# Designing a helical minibinder against a greasy, positively charged acyltransferase surface

The problem with this site is that it asks for two kinds of chemistry at once. Much of it is greasy, with leucines, a phenylalanine and a tryptophan that would rather be buried than face water. Set among them are a lysine and an arginine, which call for negative charge, and a loop whose exposed backbone can hydrogen-bond. A binder has to cover the grease without neglecting the polar groups.

The target is an acyltransferase from Halothiobacillus, and the sequence shown may be one domain of it. The binder is a 68-residue helical minibinder. Structures and outcomes alike are computed, and nothing here was measured at the bench.

Target sequence: MTLKTLVKILNTLGDIAIRNAIHPKFRAWLLRLFGASVGVNVRIHSCRFMNFEQGFKNIILADGVYIGTDVLIDCAYLLNIGKRTTISARTILITHSDPGTSKGNAIAKIYPAKKTGVFIGNDCWIGVGVIILDGSVINDRCLVAAGSIVTGNALEKESLYAGSPAVFKKKINFNS

Starting design: DDDDDDDEFFKMMPKLVLEILDDLLKIFEKAAKELGLNLKEPIDYLKKKLKDAKEDTETYLEAEDKAK

Backbone model:
């Protein structure tokens, strides 16, 4: 057994253990055990991972982050989520684009695969069933409405975004 | 207050998991020696990972307590 094979086995066991944990803070600790950077008071409900064969090291969850049920996390490249941000149920976080690694795919010849990651700032609320694509930068104190698709662009801080693609709707006033 | 039971579970389970992993690693090392298998590199890797995990977990659980 090679070390490379051992690491793949450990990462697969990690995925199984994390998905099947029964306690959200224990799940956060498990994710940290298997290589992610996880702050304190992080709660992770039953969620799913993809591209975890290389491990969980790309996942960075700051203090107080909440990950809802059935969130899908792409481990292929950097995912950075700031303090106290909520990722609501069934949100999909895609950290890379792979337009086709199949031999001869015409789109892949024009748009090669990229790994640009996802950044979500502090105190954000990402609604149910949102899709966040690689390259997205969601700055602090943003609200992204349920069902929106963030398509690899930067969202201004302290703002409400909605739609597919998600577009600015209004500024959120925090000075009250 | 309802969080007190969750706190006890959260503190207990990582420590239990690390004890189990430590025992499993000892069993794996003993089995490899008895079978004449040269698994020094995988075993050294696991020993280091476990040592780092124990140190990290102690610090992490202390930080969790302070954040309350």
């Amino acid at each position: 057994m090679t070390l490379k094979t051992l690491v793949k086995i450990l990462n697969t066991l990690g995925d199984i253990a994390i998905r099947n944990a029964i306690h959200p803070k224990f799940r956060a600790w498990l994710l940290r055990l298997f290589g992610a950077s996880v702050g304190v008071n992080v709660r992770i409900h039953s969620c799913r991972f993809m591209n975890f064969e290389q491990g969980f090291k790309n996942i960075i969850l700051a203090d107080g982050v909440y990950i809802g049920t059935d969130v899908l996390i792409d481990c292929a490249y950097l995912l950075n989520i700031g303090k106290r941000t909520t990722i609501s149920a069934r949100t999909i976080l895609i950290t890379h684009s792979d337009p086709g690694t199949s031999k001869g795919n015409a789109i892949a010849k024009i748009y090669p695969a990229k790994k640009t990651g996802v950044f979500i700032g502090n105190d954000c609320w990402i609604g149910v069933g949102v899709i966040i694509l690689d390259g997205s930068v969601i700055n602090d104190r943003c609200l992204v409405a349920a069902g929106s698709i963030v398509t690899g662009n930067a969202l201004e801080k302290e703002s409400l975004y909605a739609g597919s693609p998600a577009v600015f709707k209004k500024k959120i006033n925090f000075n009250s | 207050d309802d969080d007190d039971d969750d706190d006890e579970f959260f503190k207990m389970m990582p420590k239990l998991v690390l004890e189990i992993l430590d025992d499993l690693l000892k069993i794996f090392e003993k089995a490899a020696k008895e079978l004449g298998l040269n698994l020094k590199e995988p075993i050294d890797y696991l020993k280091k990972k476990l040592k780092d995990a124990k140190e990290d977990t102690e610090t992490y659980l202390e930080a969790e307590d302070k954040a309350k």

In the starting model, helix 1 of the binder lay along the target's His23, Lys25, Phe26 and Trp29. Helix 2 ran from the target's Leu3, Leu6 and Val7 to Arg32, Gly39 and Val40. Each variant below was compared with the working design, meaning the best one so far.

## Helix 1, the connecting loop and helix 2

The first variant combined Val17 to Thr with Leu39 to Gln. Val17, on binder helix 1, packed on the target's Phe26 and Trp29; Leu39, in the binder's loop, had no steady target contact. Together the edits were predicted to improve binding, and both were carried forward. Thr17 kept only the Trp29 contact, while Gln39 just reached the target's Met1. Swapping an exposed leucine for a polar side chain may have helped, but the pair can't be separated.

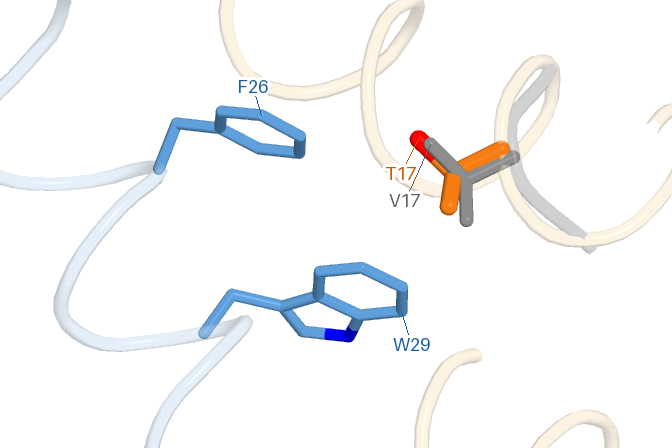
Val17 to Thr near the target's Phe26 and Trp29, with the old side chain in gray, the new one in orange and the target's residues in blue. In every panel, a dashed line is a polar contact in that particular model; some don't hold up in repeat predictions, and the text doesn't count them.

Next came Glu41 to Gln and Leu46 to Gln, both on helix 2. Glu41 packed on the target's Leu3, and Leu46 on its Leu6 and Leu10. The predicted effect was strongly negative, so the working design stood. Gln41 lost its contact, and Gln46 made only faint ones. A likely reason is that a polar amide is a poor partner for leucines.

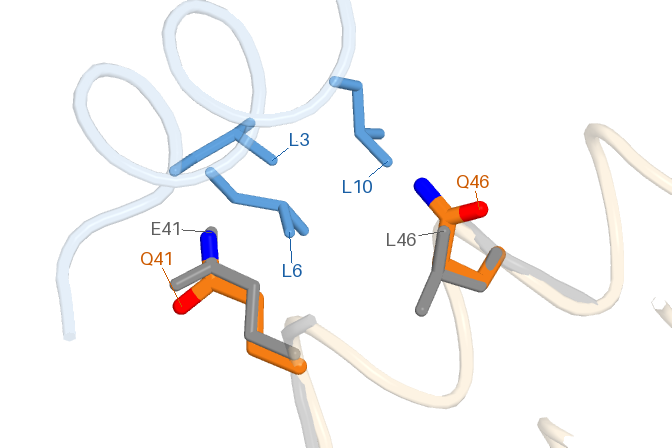
Leu46 to Gln and Glu41 to Gln beside the target's Leu3, Leu6 and Leu10.

The third variant paired Gln39 to Tyr with Asp56 to Leu. Gln39 had only grazed the target's Met1, whereas Asp56, on helix 2, formed a salt bridge with the target's Arg32. This combination was predicted to be severely damaging and was dropped. Neither new side chain could be placed with confidence, so there are no new contacts to read. Losing the negative charge opposite Arg32 probably hurt, though Tyr39 may share the blame.

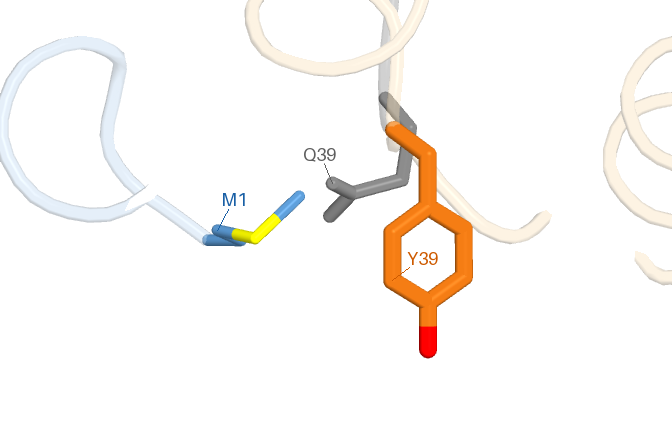
Gln39 to Tyr near the target's Met1, with the variant laid onto the earlier design's pose.

Another variant made Leu21 to Val and Glu64 to Leu. Leu21, on helix 1, lightly touched the target's Leu33. Glu64, on helix 2, did more: a salt bridge with the target's Lys25, packing on Val40 and a hydrogen bond to the backbone of Asn41. Predicted binding was reduced, and the edits were not kept. Val21 lost its slight contact; Leu64 packed on Val40 and Asn41 but, being uncharged and nonpolar, could replace neither polar interaction. That is the likelier cost.

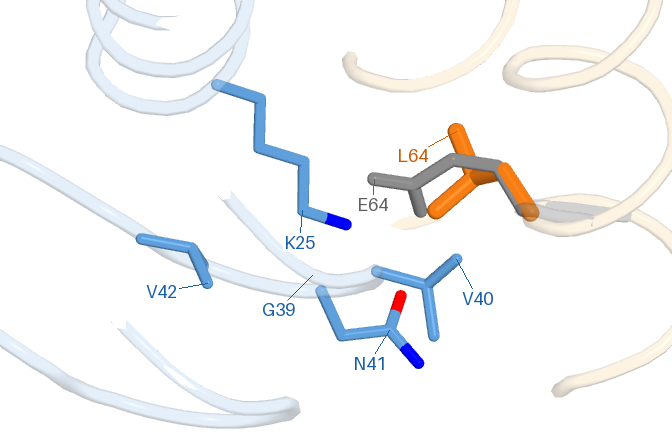
Glu64 to Leu among the target's Lys25, Gly39, Val40, Asn41 and Val42.

## Greasy contacts on both helices

Phe10 to Leu and Leu18 to Ile were then tried together on helix 1. Phe10 packed on the target's Lys25 and Phe26, and Leu18 on its Trp29. Predicted binding was essentially unchanged, so the working design stayed as it was. Leu10 kept both contacts and added His23, and Ile18 still packed on Trp29, although the binder's Tyr60 lost its packing on Gly39. One greasy side chain probably stood in well enough for another here.

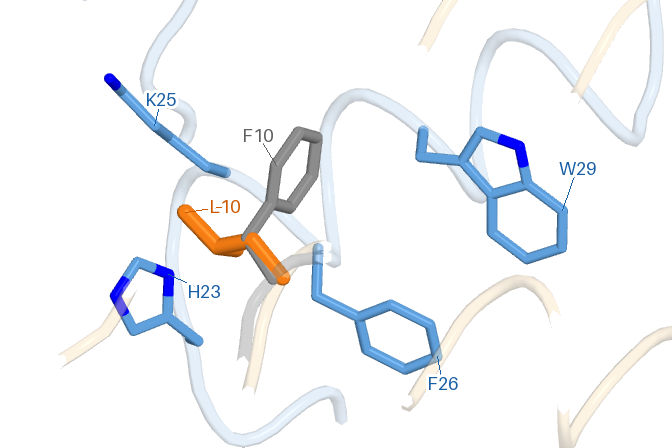
Phe10 to Leu near the target's His23, Lys25, Phe26 and Trp29.

A triple variant followed: Leu21 to Val, Glu41 to Lys and Leu46 to Phe. The old residues made, respectively, a light contact with the target's Leu33, packing on Leu3, and packing on Leu6 and Leu10. The set was predicted to impair binding and went no further. Val21 and Lys41 had no steady contact, yet Phe46 held both leucines, and the binder's Asp4 gained a salt bridge with the target's Arg43. The lost contact at Leu3 may have mattered, but the model doesn't settle which edit was at fault.

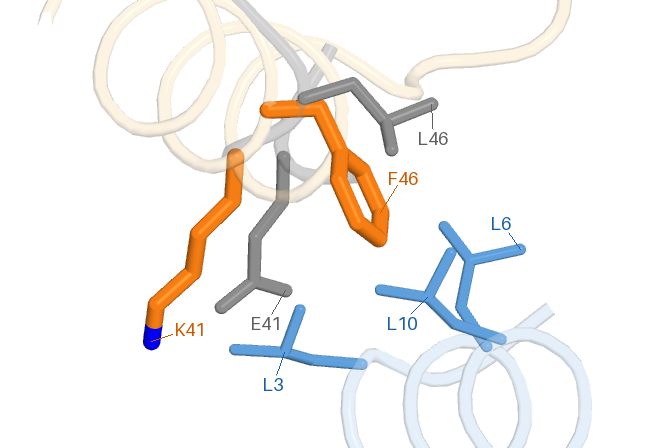
Leu46 to Phe and Glu41 to Lys beside the target's Leu3, Leu6 and Leu10.

Met13 to Val and Pro42 to Leu changed one residue on each helix. Met13 packed on the target's Phe26, while Pro42 made faint contact with Met1 and Leu6. The predicted effect was negative, and large, so neither edit was adopted. Val13 still packed on Phe26 and Leu42 packed on Leu6, but the binder's Leu46 lost its own hold on Leu6. That exchange hardly accounts for so big a drop.

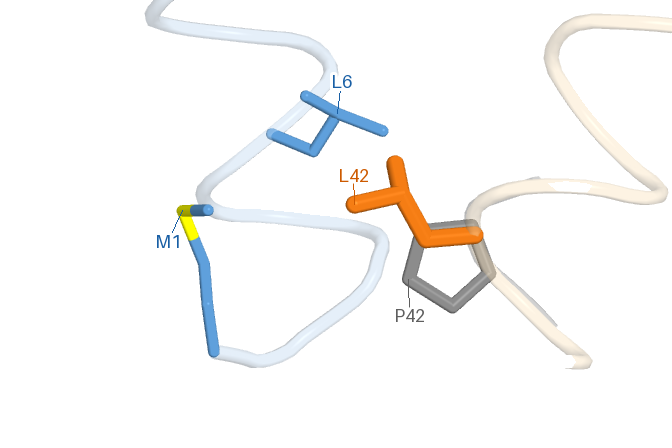
Pro42 to Leu near the target's Met1 and Leu6.

Size was tested more bluntly with Leu18 to Phe, Leu21 to Tyr and Ala63 to Trp. Leu18 packed on the target's Trp29; Leu21 and Ala63 had slight contacts with Leu33 and Val40. Predicted binding was greatly reduced, and the working design was retained. Phe18 added packing on Leu33, Tyr21 lightly met Leu33 and Phe34, and Trp63 gained nothing. The binder's Pro14 lost Phe26. Three larger side chains at once may simply have been too much bulk, but the contacts don't prove it.

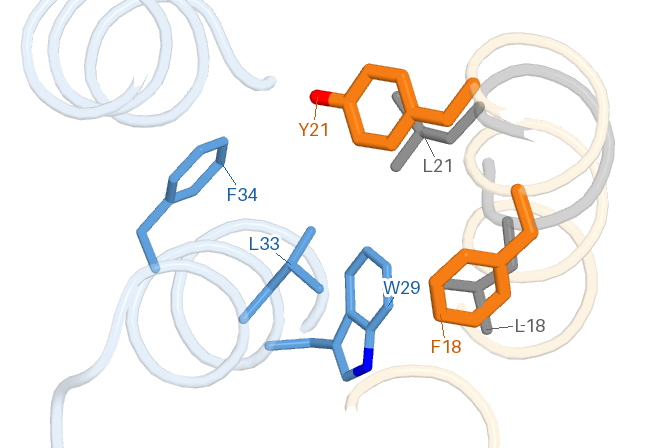
Leu18 to Phe and Leu21 to Tyr near the target's Trp29, Leu33 and Phe34.

## Helix 1 across from Phe26 and Trp29

Asp5 to Ala and Thr17 to Phe came next. Asp5 had no steady target contact, and Thr17 packed only on the target's Trp29. The pair was predicted to be advantageous and became part of the working design. Ala5 still touched nothing, while Phe17 packed on Phe26, Trp29, Leu30 and Leu33, and the binder's Met13 picked up Ile22. A large aromatic ring plausibly suits this greasy patch better than a small polar side chain.

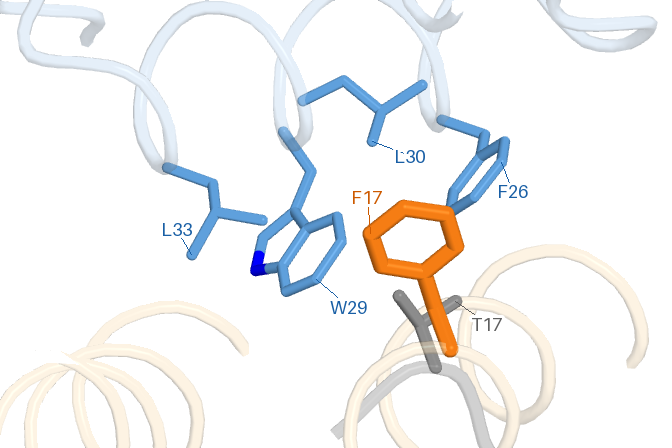
Thr17 to Phe among the target's Phe26, Trp29, Leu30 and Leu33.

The following variant carried Asp1 to Ser, Asp7 to Phe and Pro14 to Ala. Asp1 made no steady contact, Asp7 lightly touched the target's Lys25, and Pro14 packed on Phe26 and Trp29. Predicted binding was improved, and all three edits were carried forward. Ser1 and Phe7 had no steady contact, and Ala14 kept only Trp29. The binder's Phe10 gained Trp29 but lost His23, Phe9 lost Ile22, and Glu41 lost Leu3. Contacts alone don't explain the gain; alanine does suit a helix better than proline, which may have contributed.

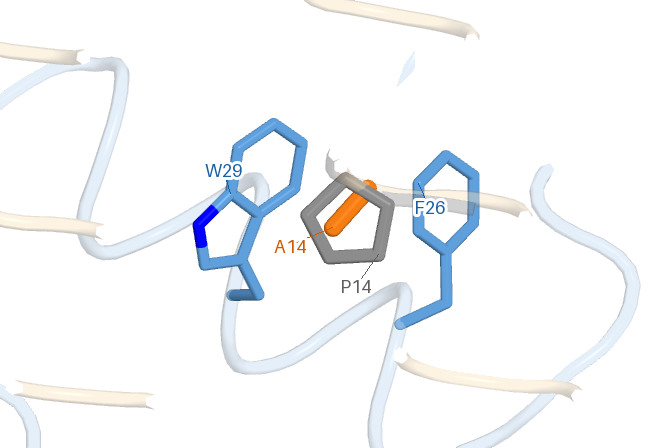
Pro14 to Ala near the target's Phe26 and Trp29.

## Tyr60 and the Gly39–Val40 loop

Met13 to Asn was combined with Tyr60 to Thr. Met13 now packed on the target's Ile22, His23 and Phe26. Tyr60, on helix 2, packed on Trp29, Arg32, Gly39 and Val40 and hydrogen-bonded to the backbone of Gly39. The change was predicted to be very damaging and was discarded. Asn13 kept only Phe26, and Thr60 kept just a hydrogen bond to Arg32. Two smaller, more polar side chains likely left greasy surface uncovered.

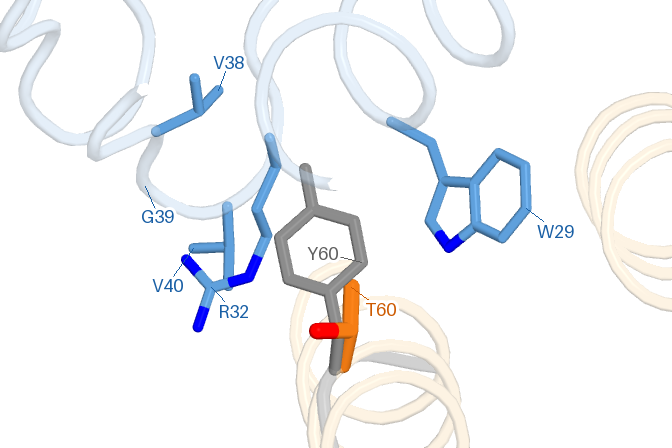
Tyr60 to Thr near the target's Trp29, Arg32, Val38, Gly39 and Val40.

Phe9 to Gln and Tyr60 to Leu were the next pair. Phe9 packed on the target's His23, and Tyr60 had the same contacts as before. This variant was predicted to impair binding, so the earlier residues remained. Gln9 still met His23, but Leu60 packed only on Arg32, and the binder's Ala67 lost Val40. Leucine has neither tyrosine's ring nor its hydroxyl, which probably explains much of the loss.

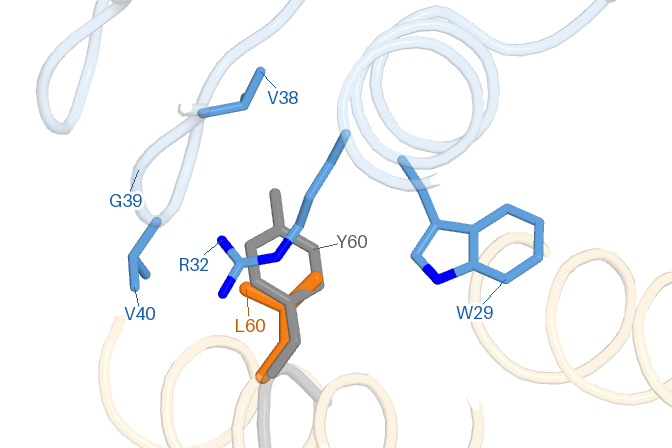
Tyr60 to Leu near the target's Trp29, Arg32, Val38, Gly39 and Val40.

A gentler change at the same position, Tyr60 to Phe, arrived with Tyr45 to Gln. Tyr45 packed on the target's Leu3, Leu6 and Val7. Again the predicted effect was negative, and the working design held. Phe60 kept all of Tyr60's packing but not the hydrogen bond to Gly39, while Gln45 kept only Leu3. Either the missing hydroxyl or the poorer greasy contact at position 45 could be responsible.

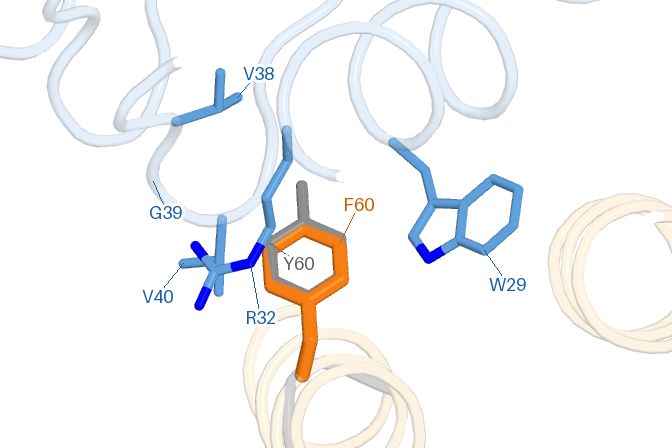
Tyr60 to Phe near the target's Trp29, Arg32, Val38, Gly39 and Val40.

Tyr60 to Asn was then joined by Glu64 to Lys. Glu64 still paired with the target's Lys25, packed on Val40 and hydrogen-bonded to Asn41's backbone. Predicted binding fell sharply, and the edits were rejected. Neither new side chain had a reliable position. Even so, a lysine where glutamate had faced Lys25 would be expected to repel it.

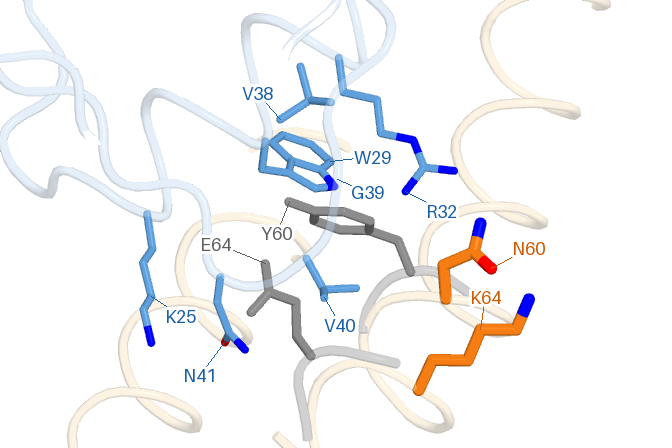
Tyr60 to Asn and Glu64 to Lys near the target's Lys25, Trp29, Arg32, Val38, Gly39, Val40 and Asn41.

## Positions 17 and 64 together

One variant returned Phe17 to Thr and also changed Glu64 to Ile. Phe17 packed on the target's Phe26, Trp29, Leu30 and Leu33; Glu64 had its usual salt bridge, packing and hydrogen bond. The combination was predicted to be highly damaging and was not kept. Thr17 retained only Trp29, and Ile64 only Val40. The binder's Asp6 did form a salt bridge with Lys25, but that evidently didn't compensate. Less greasy cover and lost polar contacts probably both counted.

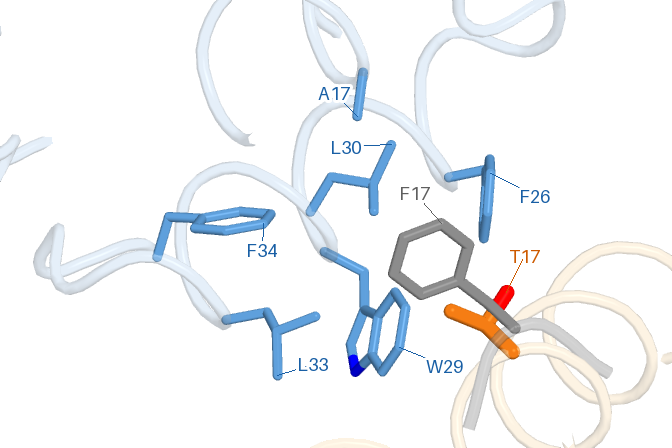
Phe17 to Thr near the target's Ala17, Phe26, Trp29, Leu30, Leu33 and Phe34.

The best design overall was therefore the one with Ser1, Ala5, Phe7, Ala14, Phe17 and Gln39, predicted to be far better than the start.

Final design: SDDDADFEFFKMMAKLFLEILDDLLKIFEKAAKELGLNQKEPIDYLKKKLKDAKEDTETYLEAEDKAK

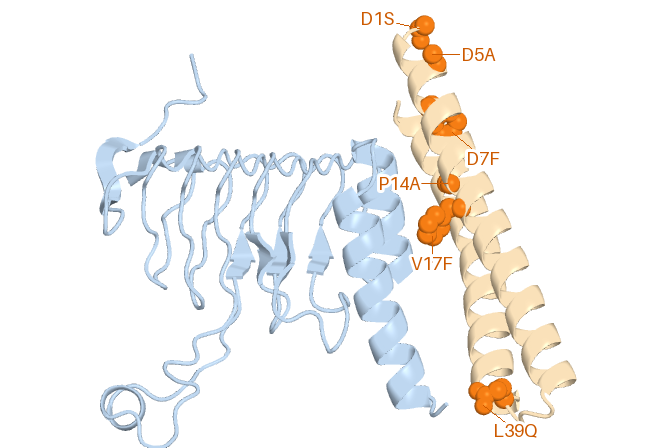
The whole final complex, with the target in pale blue, the binder in pale orange and the side chains that differ from the start as orange spheres.

## What this target wants from a binder

The predictions favor a broad greasy face on helix 1. Position 17 wants a large aromatic over Phe26, Trp29, Leu30 and Leu33, and position 13 seems to want methionine. Positions 10 and 18 accept a swap between similar greasy residues. On helix 2, greasy side chains at 45 and 46 suit the target's Leu3, Leu6 and Leu10, though polar replacements there were only tested alongside other edits.

The polar points deserve equal care. Position 64 favors glutamate, facing Lys25 and the Asn41 backbone: leucine, isoleucine and lysine all came out worse, each in company. Position 60 favors tyrosine, since threonine, leucine, phenylalanine and asparagine all lost ground, again never alone. Asp56 opposite Arg32 looks worth keeping, on thinner evidence. What to avoid is trading these polar partners for grease, putting small or polar residues over the greasy patch, or adding bulk at several places at once.